Substitutions in a nanobody designed against tight junction protein ZO-1

Target, tight junction protein ZO-1: GSHMRPSMKLVKFRKGDSVGLRLAGGNDVGIFVAGVLEDSPAAKEGLEEGDQILRVNNVDFTNIIREEAVLFLLDLPKGEEVTILAQKKKAAGGGLWFSDWL

Starting nanobody (the binder), numbered sequentially like the target: QVQLQESGGGLVQAGGSLRLSCAASGSISSMNLMGWYRQAPGKQREFVAISGIRRYKPAGSVKGRFTISRDNAKNTVYLQMNSLEPEDTAVYYCNVLNRSGKYWGQGTQVTVSA

All structures, and all gains, losses and neutral effects reported here, were computational estimates rather than measurements.

In trial 1, the CDR2 substitution Arg55→Tyr was predicted to leave binding essentially unchanged. Arginine had rested against target Leu71, whereas tyrosine reached both Leu71 and Leu74, and binder Lys57 also met Leu71. The broader contact brought no evident advantage, and the starting design remained the incumbent.

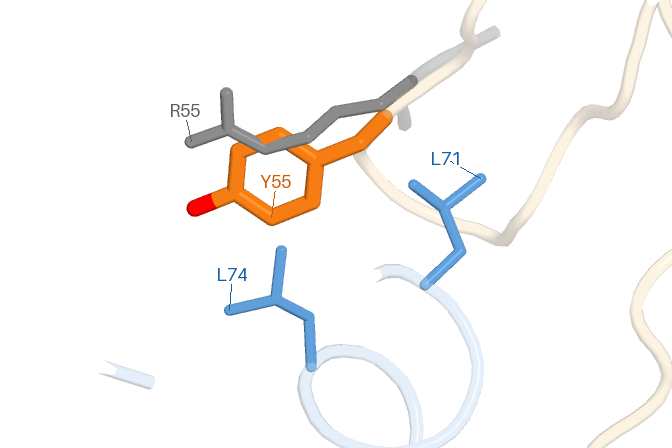
Arg55→Tyr beside target Leu71 and Leu74, with the old side chain in gray, the new one in orange and target residues in blue. These views use one predicted model apiece and draw its polar contacts as dashes; the text counts only contacts that most of the models share.

In trial 2, the predicted binding call for Lys57→Leu in CDR2 was no real change. Both side chains lay against target Glu67, suggesting that the lysine's charge contributed little. Binder Arg99 lost a backbone hydrogen bond with target Asn58, and the substitution was not kept.

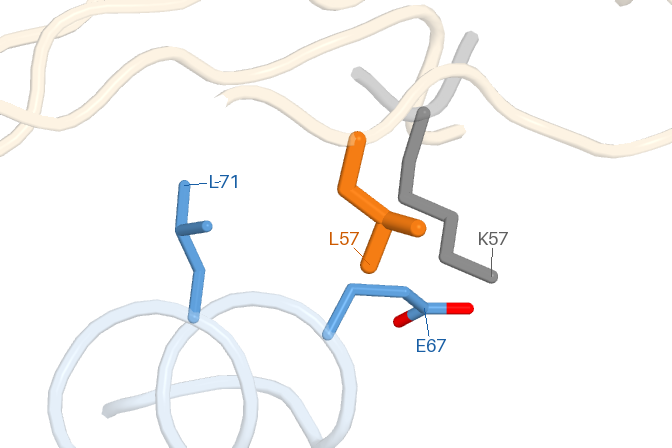
Lys57→Leu with target Glu67 and Leu71.

In trial 3, the CDR1 variant Asn32→Tyr showed a gain in predicted affinity and became the incumbent. Asparagine had made no persistent contact, but tyrosine packed against target Val59 and Phe72, a nonpolar surface that plausibly suited an aromatic ring. The binder also shifted: its Met31 left target Phe72 and Asp75, its Leu33 exchanged Asp75 for Glu68, its Tyr37 reached Ile65, and its Arg54 backbone hydrogen-bonded to Asp75. The gain may have reflected both the ring and this repositioning.

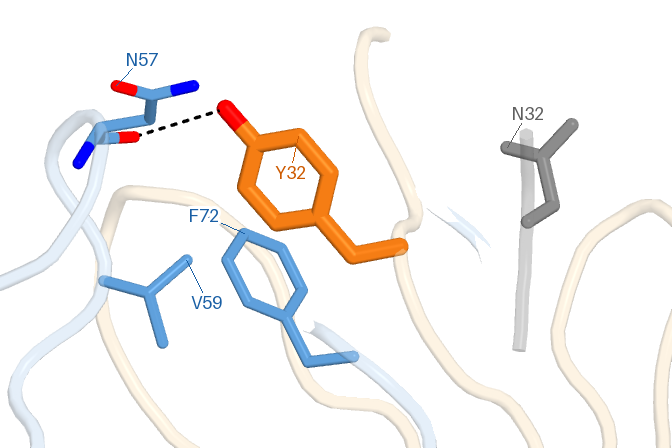
Asn32→Tyr with target Asn57, Val59 and Phe72.

In trial 4, the modelled outcome of Leu97→Ile in CDR3 was no appreciable change in binding. Leucine had touched target Val59 and Ile64, while isoleucine touched Ile64 and Glu68. Either aliphatic shape appeared acceptable, and leucine was retained.

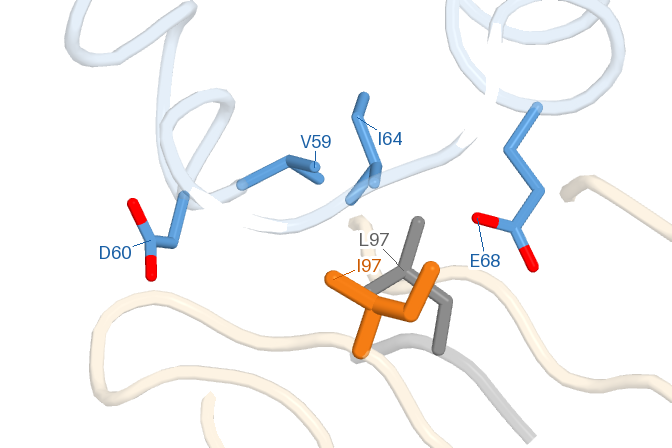
Leu97→Ile with target Val59, Asp60, Ile64 and Glu68.

In trial 5, Gly52→His/Arg55→Tyr in CDR2 was expected to weaken the complex greatly. Where glycine had only grazed target Leu71 and Asp75, histidine packed against both and hydrogen-bonded to Asp75. In the incumbent, Arg55 had contacted target Leu74 and formed hydrogen bonds to the Leu74 backbone and, through its own backbone, to Asp75; tyrosine touched only Leu71. The binder moved, its Tyr32 leaving target Val59 and Phe72 and its Leu33 leaving Phe72. New contacts, including a salt bridge from binder Arg99 to target Glu80, apparently did not compensate.

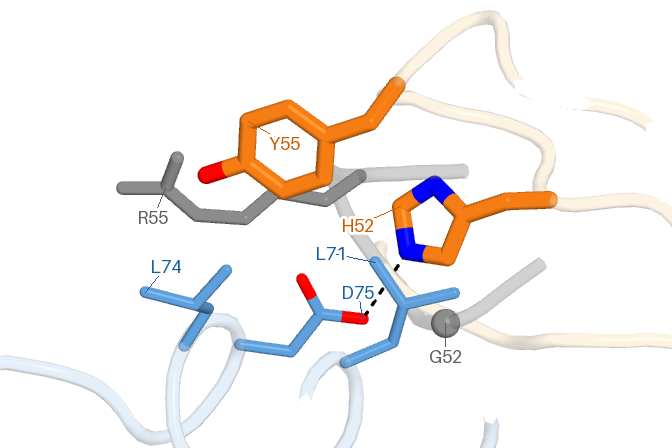
Gly52→His/Arg55→Tyr with target Leu71, Leu74 and Asp75.

In trial 6, Arg55→Lys was predicted to have little effect on binding. Lysine preserved the packing against target Leu74 and the backbone hydrogen bond to Asp75, but not the bond to the Leu74 backbone. That bond therefore seemed dispensable, at least with a long, basic replacement. Arginine stayed in the incumbent.

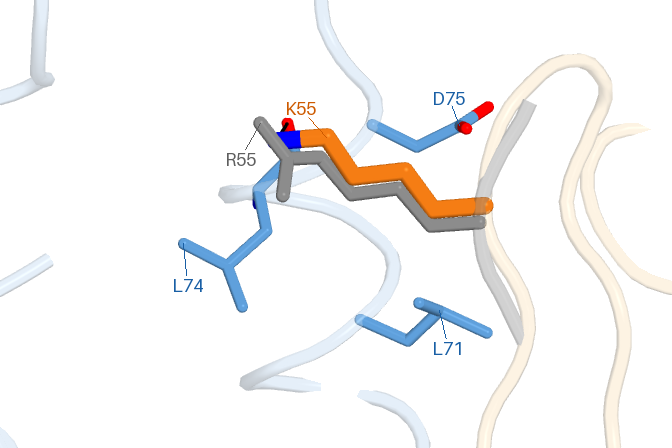
Arg55→Lys with target Leu71, Leu74 and Asp75.

In trial 7, the computed binding call for Leu33→Asn/Arg55→Asn was a large loss. Leu33, in CDR1, had spanned target Glu68, Leu71 and Phe72, of which the polar asparagine retained only Leu71. At binder position 55, only the hydrogen bond to the target Leu74 backbone survived. The pose shifted, and binder Tyr32 lost target Val59. Reduced nonpolar packing was a likely cause, although the two substitutions could not be separated.

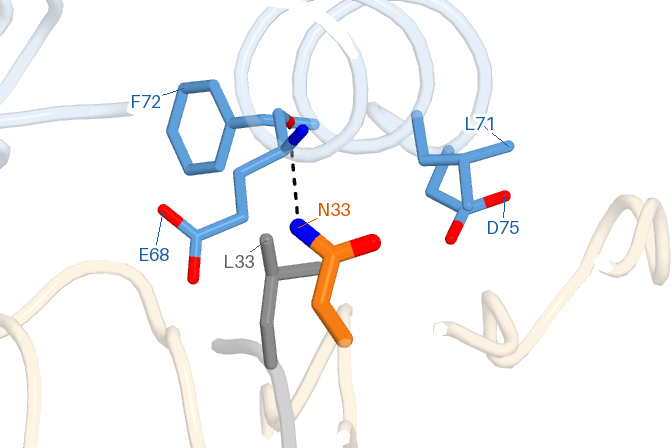
Leu33→Asn with target Glu68, Leu71, Phe72 and Asp75.

In trial 8, variant Leu97→Asp showed a steep drop in predicted affinity. No reliable binding arrangement emerged, so its contacts were unknown. A carboxylate would probably have been poorly accommodated where leucine had met target Val59 and Ile64, particularly with acidic Glu68 nearby.

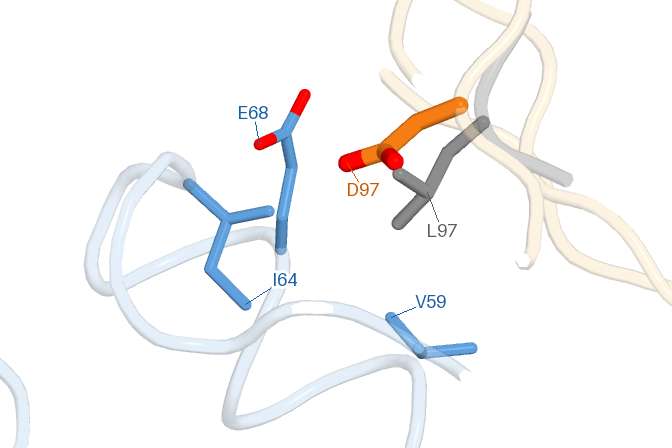
Leu97→Asp, superimposed on the earlier design's pose, with target Val59, Ile64 and Glu68.

In trial 9, the predicted outcome of Ser51→Asp/Tyr56→Trp in CDR2 was a major loss of binding. Both original residues had only brushed target Leu71; aspartate still did, while tryptophan made no lasting contact. Binder Arg55 gained target Leu71, and binder Leu33 lost Phe72. These modest differences did not explain so large an effect.

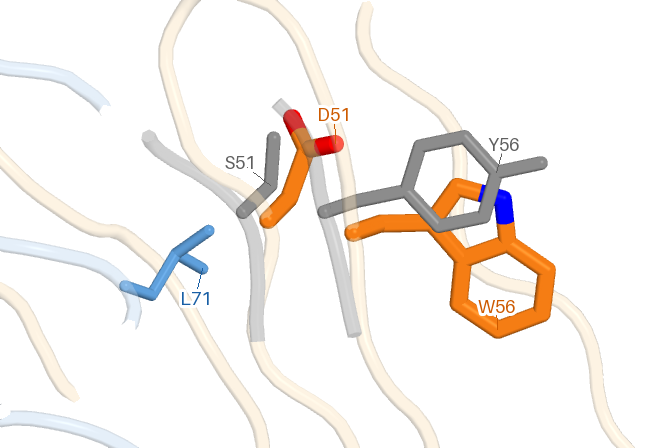
Ser51→Asp/Tyr56→Trp with target Leu71.

In trial 10, Lys102→Gly in CDR3 was expected to weaken the complex severely. Lysine had formed a salt bridge with target Glu68, which glycine could not supply, and the variant could not be placed on the target with confidence. The charge pair was probably important, though glycine may also have loosened the loop.

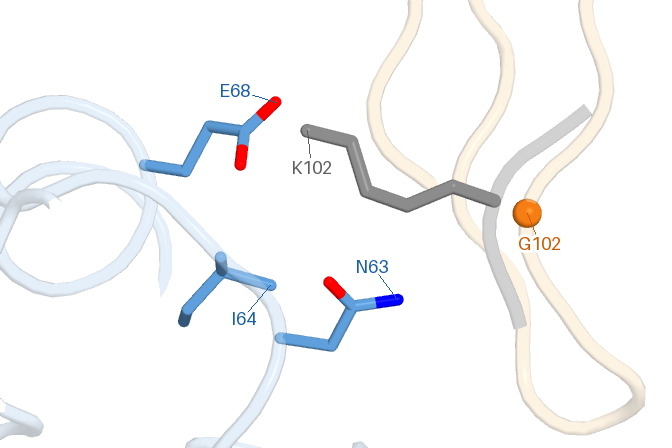
Lys102→Gly, superimposed on the earlier design's pose, with target Asn63, Ile64 and Glu68.

In trial 11, Ile53→Pro/Arg54→Asn in CDR2 was predicted to weaken binding substantially. Both original residues had hydrogen-bonded to target Asp75 through their backbones, and Arg54 had also bonded to the Asp75 backbone. The replacements hardly reached Asp75, and binder Tyr32 lost target Val59. Proline lacks an amide hydrogen and restricts loop shape, either of which could have disrupted this network, but its effect was not isolated.

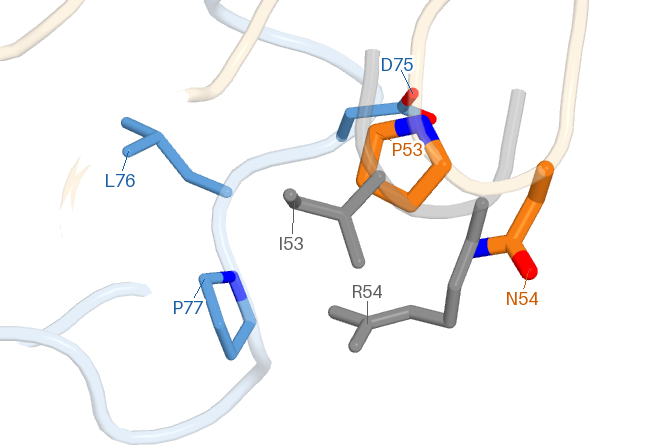
Ile53→Pro/Arg54→Asn with target Asp75, Leu76 and Pro77.

In trial 12, the modelled binding call for Asn95→Phe in CDR3 was a large loss. Asparagine had made only marginal contact with target Glu68, and the variant yielded no dependable pose. A bulky ring may have crowded Glu68 or the binder residues around it.

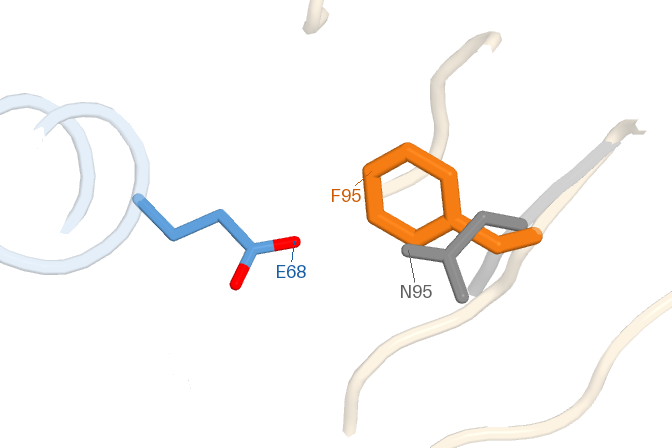
Asn95→Phe, superimposed on the earlier design's pose, with target Glu68.

In trial 13, variant Leu33→Tyr/Ile50→Asn fell sharply in predicted affinity. Leu33 had packed against target Glu68, Leu71 and Phe72, and Ile50, in CDR2, against Glu67, Glu68 and Leu71. The variant's placement was too uncertain to assign contacts. Either the added bulk or the added polarity could have spoiled the fit against this target helix.

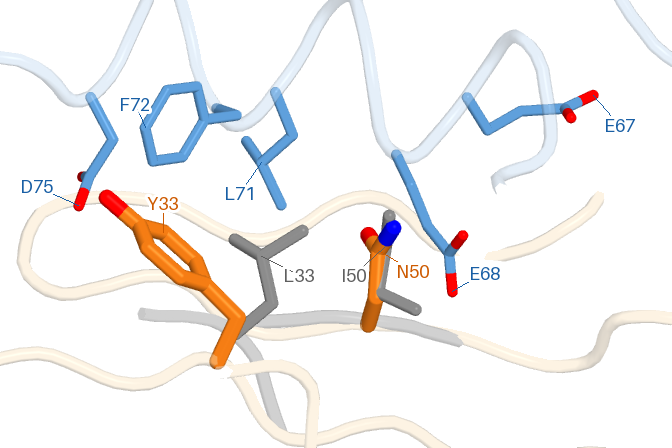
Leu33→Tyr/Ile50→Asn, superimposed on the earlier design's pose, with target Glu67, Glu68, Leu71, Phe72 and Asp75.

In trial 14, the computed outcome of Ile50→Val was a loss of binding. Valine, one carbon smaller, kept target Glu67 and Leu71 but not Glu68. The binder shifted, separating its Tyr32 from target Val59 and Phe72 and its Tyr37 from Ile65. The full length of isoleucine thus appeared to help seat the binder.

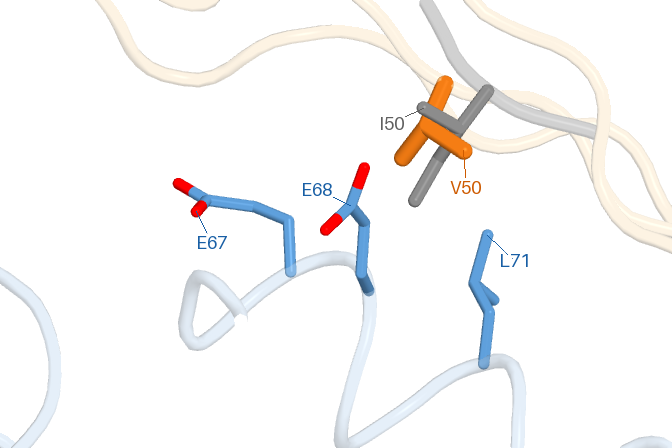
Ile50→Val with target Glu67, Glu68 and Leu71.

In trial 15, Asn98→Lys/Lys102→Arg in CDR3 was expected to strengthen the complex, and the variant became the incumbent. Asn98 had lacked a stable contact, and its replacement only skimmed target Val59. Arg102 preserved the salt bridge with target Glu68 and added a hydrogen bond to the Asn63 backbone, as its branched guanidinium group allows. Binder Tyr32 also gained target Leu76, binder Lys57 met Glu67, and the binder Arg99 backbone bonded to Asn58. Neither substitution was tested alone, so the gain belonged to the pair.

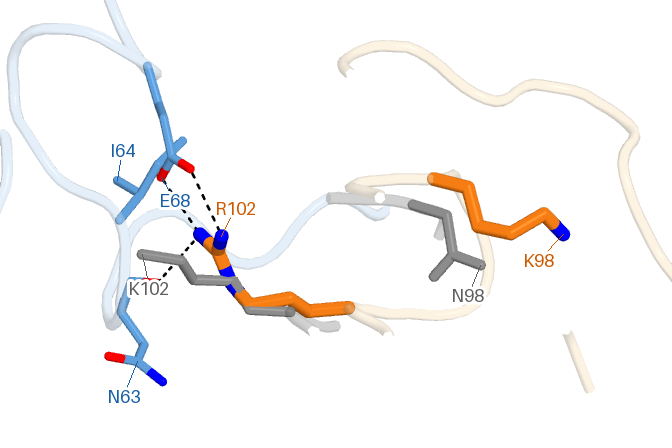
Asn98→Lys/Lys102→Arg with target Asn63, Ile64 and Glu68.

In trial 16, Tyr56→Trp/Arg102→Tyr was predicted to weaken binding markedly. Binder position 56 remained at the fringe of target Leu71. Tyr102 packed against and hydrogen-bonded to target Glu68, but the salt bridge and the Asn63 bond were gone. This fitted a need for positive charge at position 102, although Trp56 had also been present in the large loss of trial 9 and may have contributed.

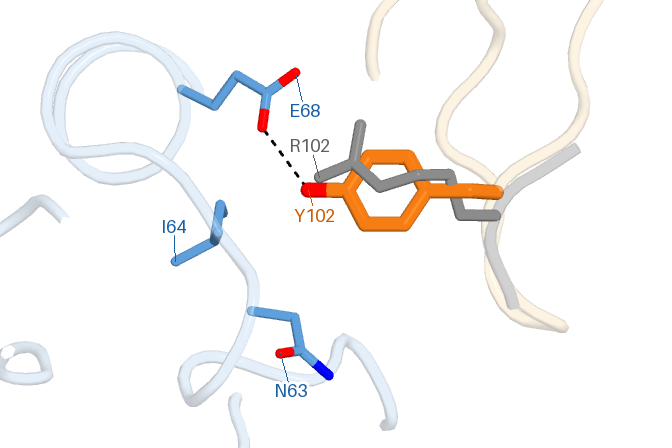
Arg102→Tyr with target Asn63, Ile64 and Glu68.

In trial 17, the predicted binding call for Arg55→Met was a loss. Methionine packed against target Leu74 and Asp75 and kept the backbone hydrogen bond to Asp75, but lost the bond to the Leu74 backbone. Binder Tyr32 left target Val59, and binder Ile50 left Glu67. Because lysine had shed the same bond without penalty, positive charge near Asp75 may have mattered. Uncharged tyrosine had been tolerated in trial 1, but before the pose shifted.

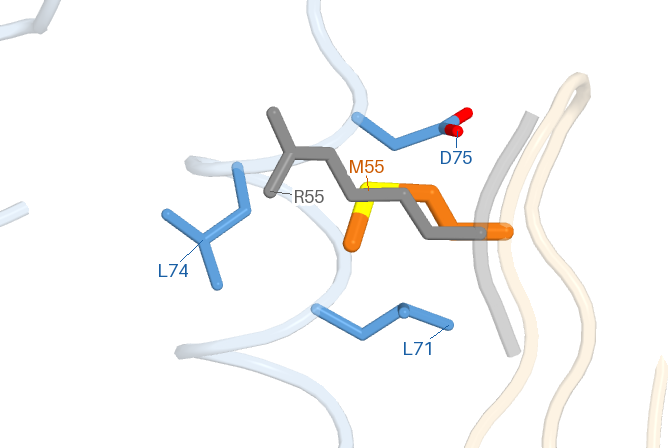
Arg55→Met with target Leu71, Leu74 and Asp75.

In trial 18, variant Ile53→Trp/Arg55→Tyr showed a large loss of predicted affinity. Trp53 maintained the backbone hydrogen bond to target Asp75, whereas Tyr55 packed against Leu71 and Leu74 without either of arginine's hydrogen bonds. Binder Tyr32 lost target Val59, and binder Arg99 exchanged its Asn58 bond for a salt bridge with Glu80. The missing polar contacts or the extra aromatic bulk may have been responsible.

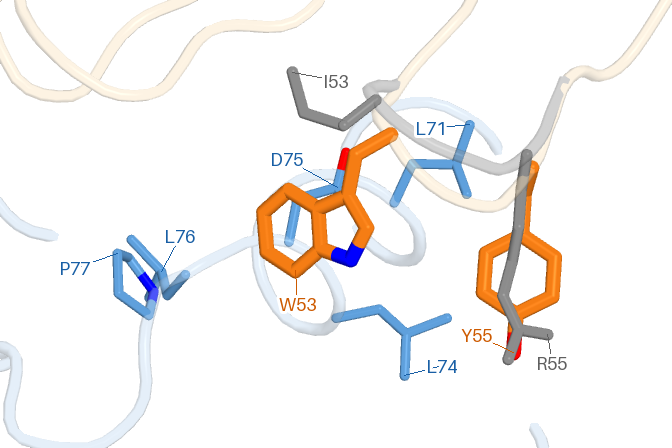
Ile53→Trp/Arg55→Tyr, with the old binder superimposed on the new pose, beside target Leu71, Leu74, Asp75, Leu76 and Pro77.

The best design overall was that of trial 15, carrying Asn32→Tyr/Asn98→Lys/Lys102→Arg. Its interface was modelled with confidence, and it was predicted to bind far better than the starting nanobody.

Final nanobody: QVQLQESGGGLVQAGGSLRLSCAASGSISSMYLMGWYRQAPGKQREFVAISGIRRYKPAGSVKGRFTISRDNAKNTVYLQMNSLEPEDTAVYYCNVLKRSGRYWGQGTQVTVSA

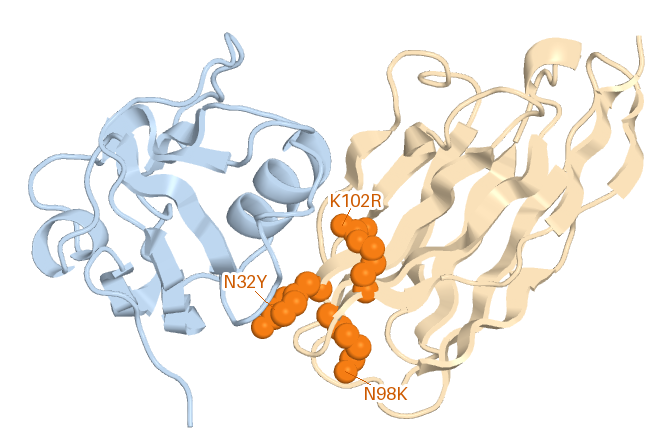
The final complex, with the target in pale blue, the binder in pale orange and the side chains that differ from the start as orange spheres.

The predictions favored a binder that covered the target's nonpolar surface and made polar contacts with Glu68 and Asp75. Packing came from an aromatic residue at binder position 32, against target Val59, Phe72 and Leu76, and from aliphatic residues: Leu33 and Ile50 along the helix around target Leu71, and leucine or isoleucine at position 97 near Val59 and Ile64. Target Glu68 was best served by a basic residue at binder position 102, with Arg102 and Lys98 the best combination tested, and it also hydrogen-bonded to framework Tyr37. Target Asp75 engaged the backbone of binder residues 53 to 55, with arginine or lysine preferred at 55. Framework Phe47, against target Ile65 and Glu67, was never varied.

The predictions disfavored a smaller side chain at binder position 50, methionine at 55, a bulky ring at 95, an acid at 97 and glycine at 102. Paired substitutions that replaced Leu33, introduced Pro53 or added large rings to CDR2 also fared poorly, although individual effects were unresolved. Extra contacts alone did not ensure a predicted gain, and many losses coincided with binder Tyr32 leaving target Val59.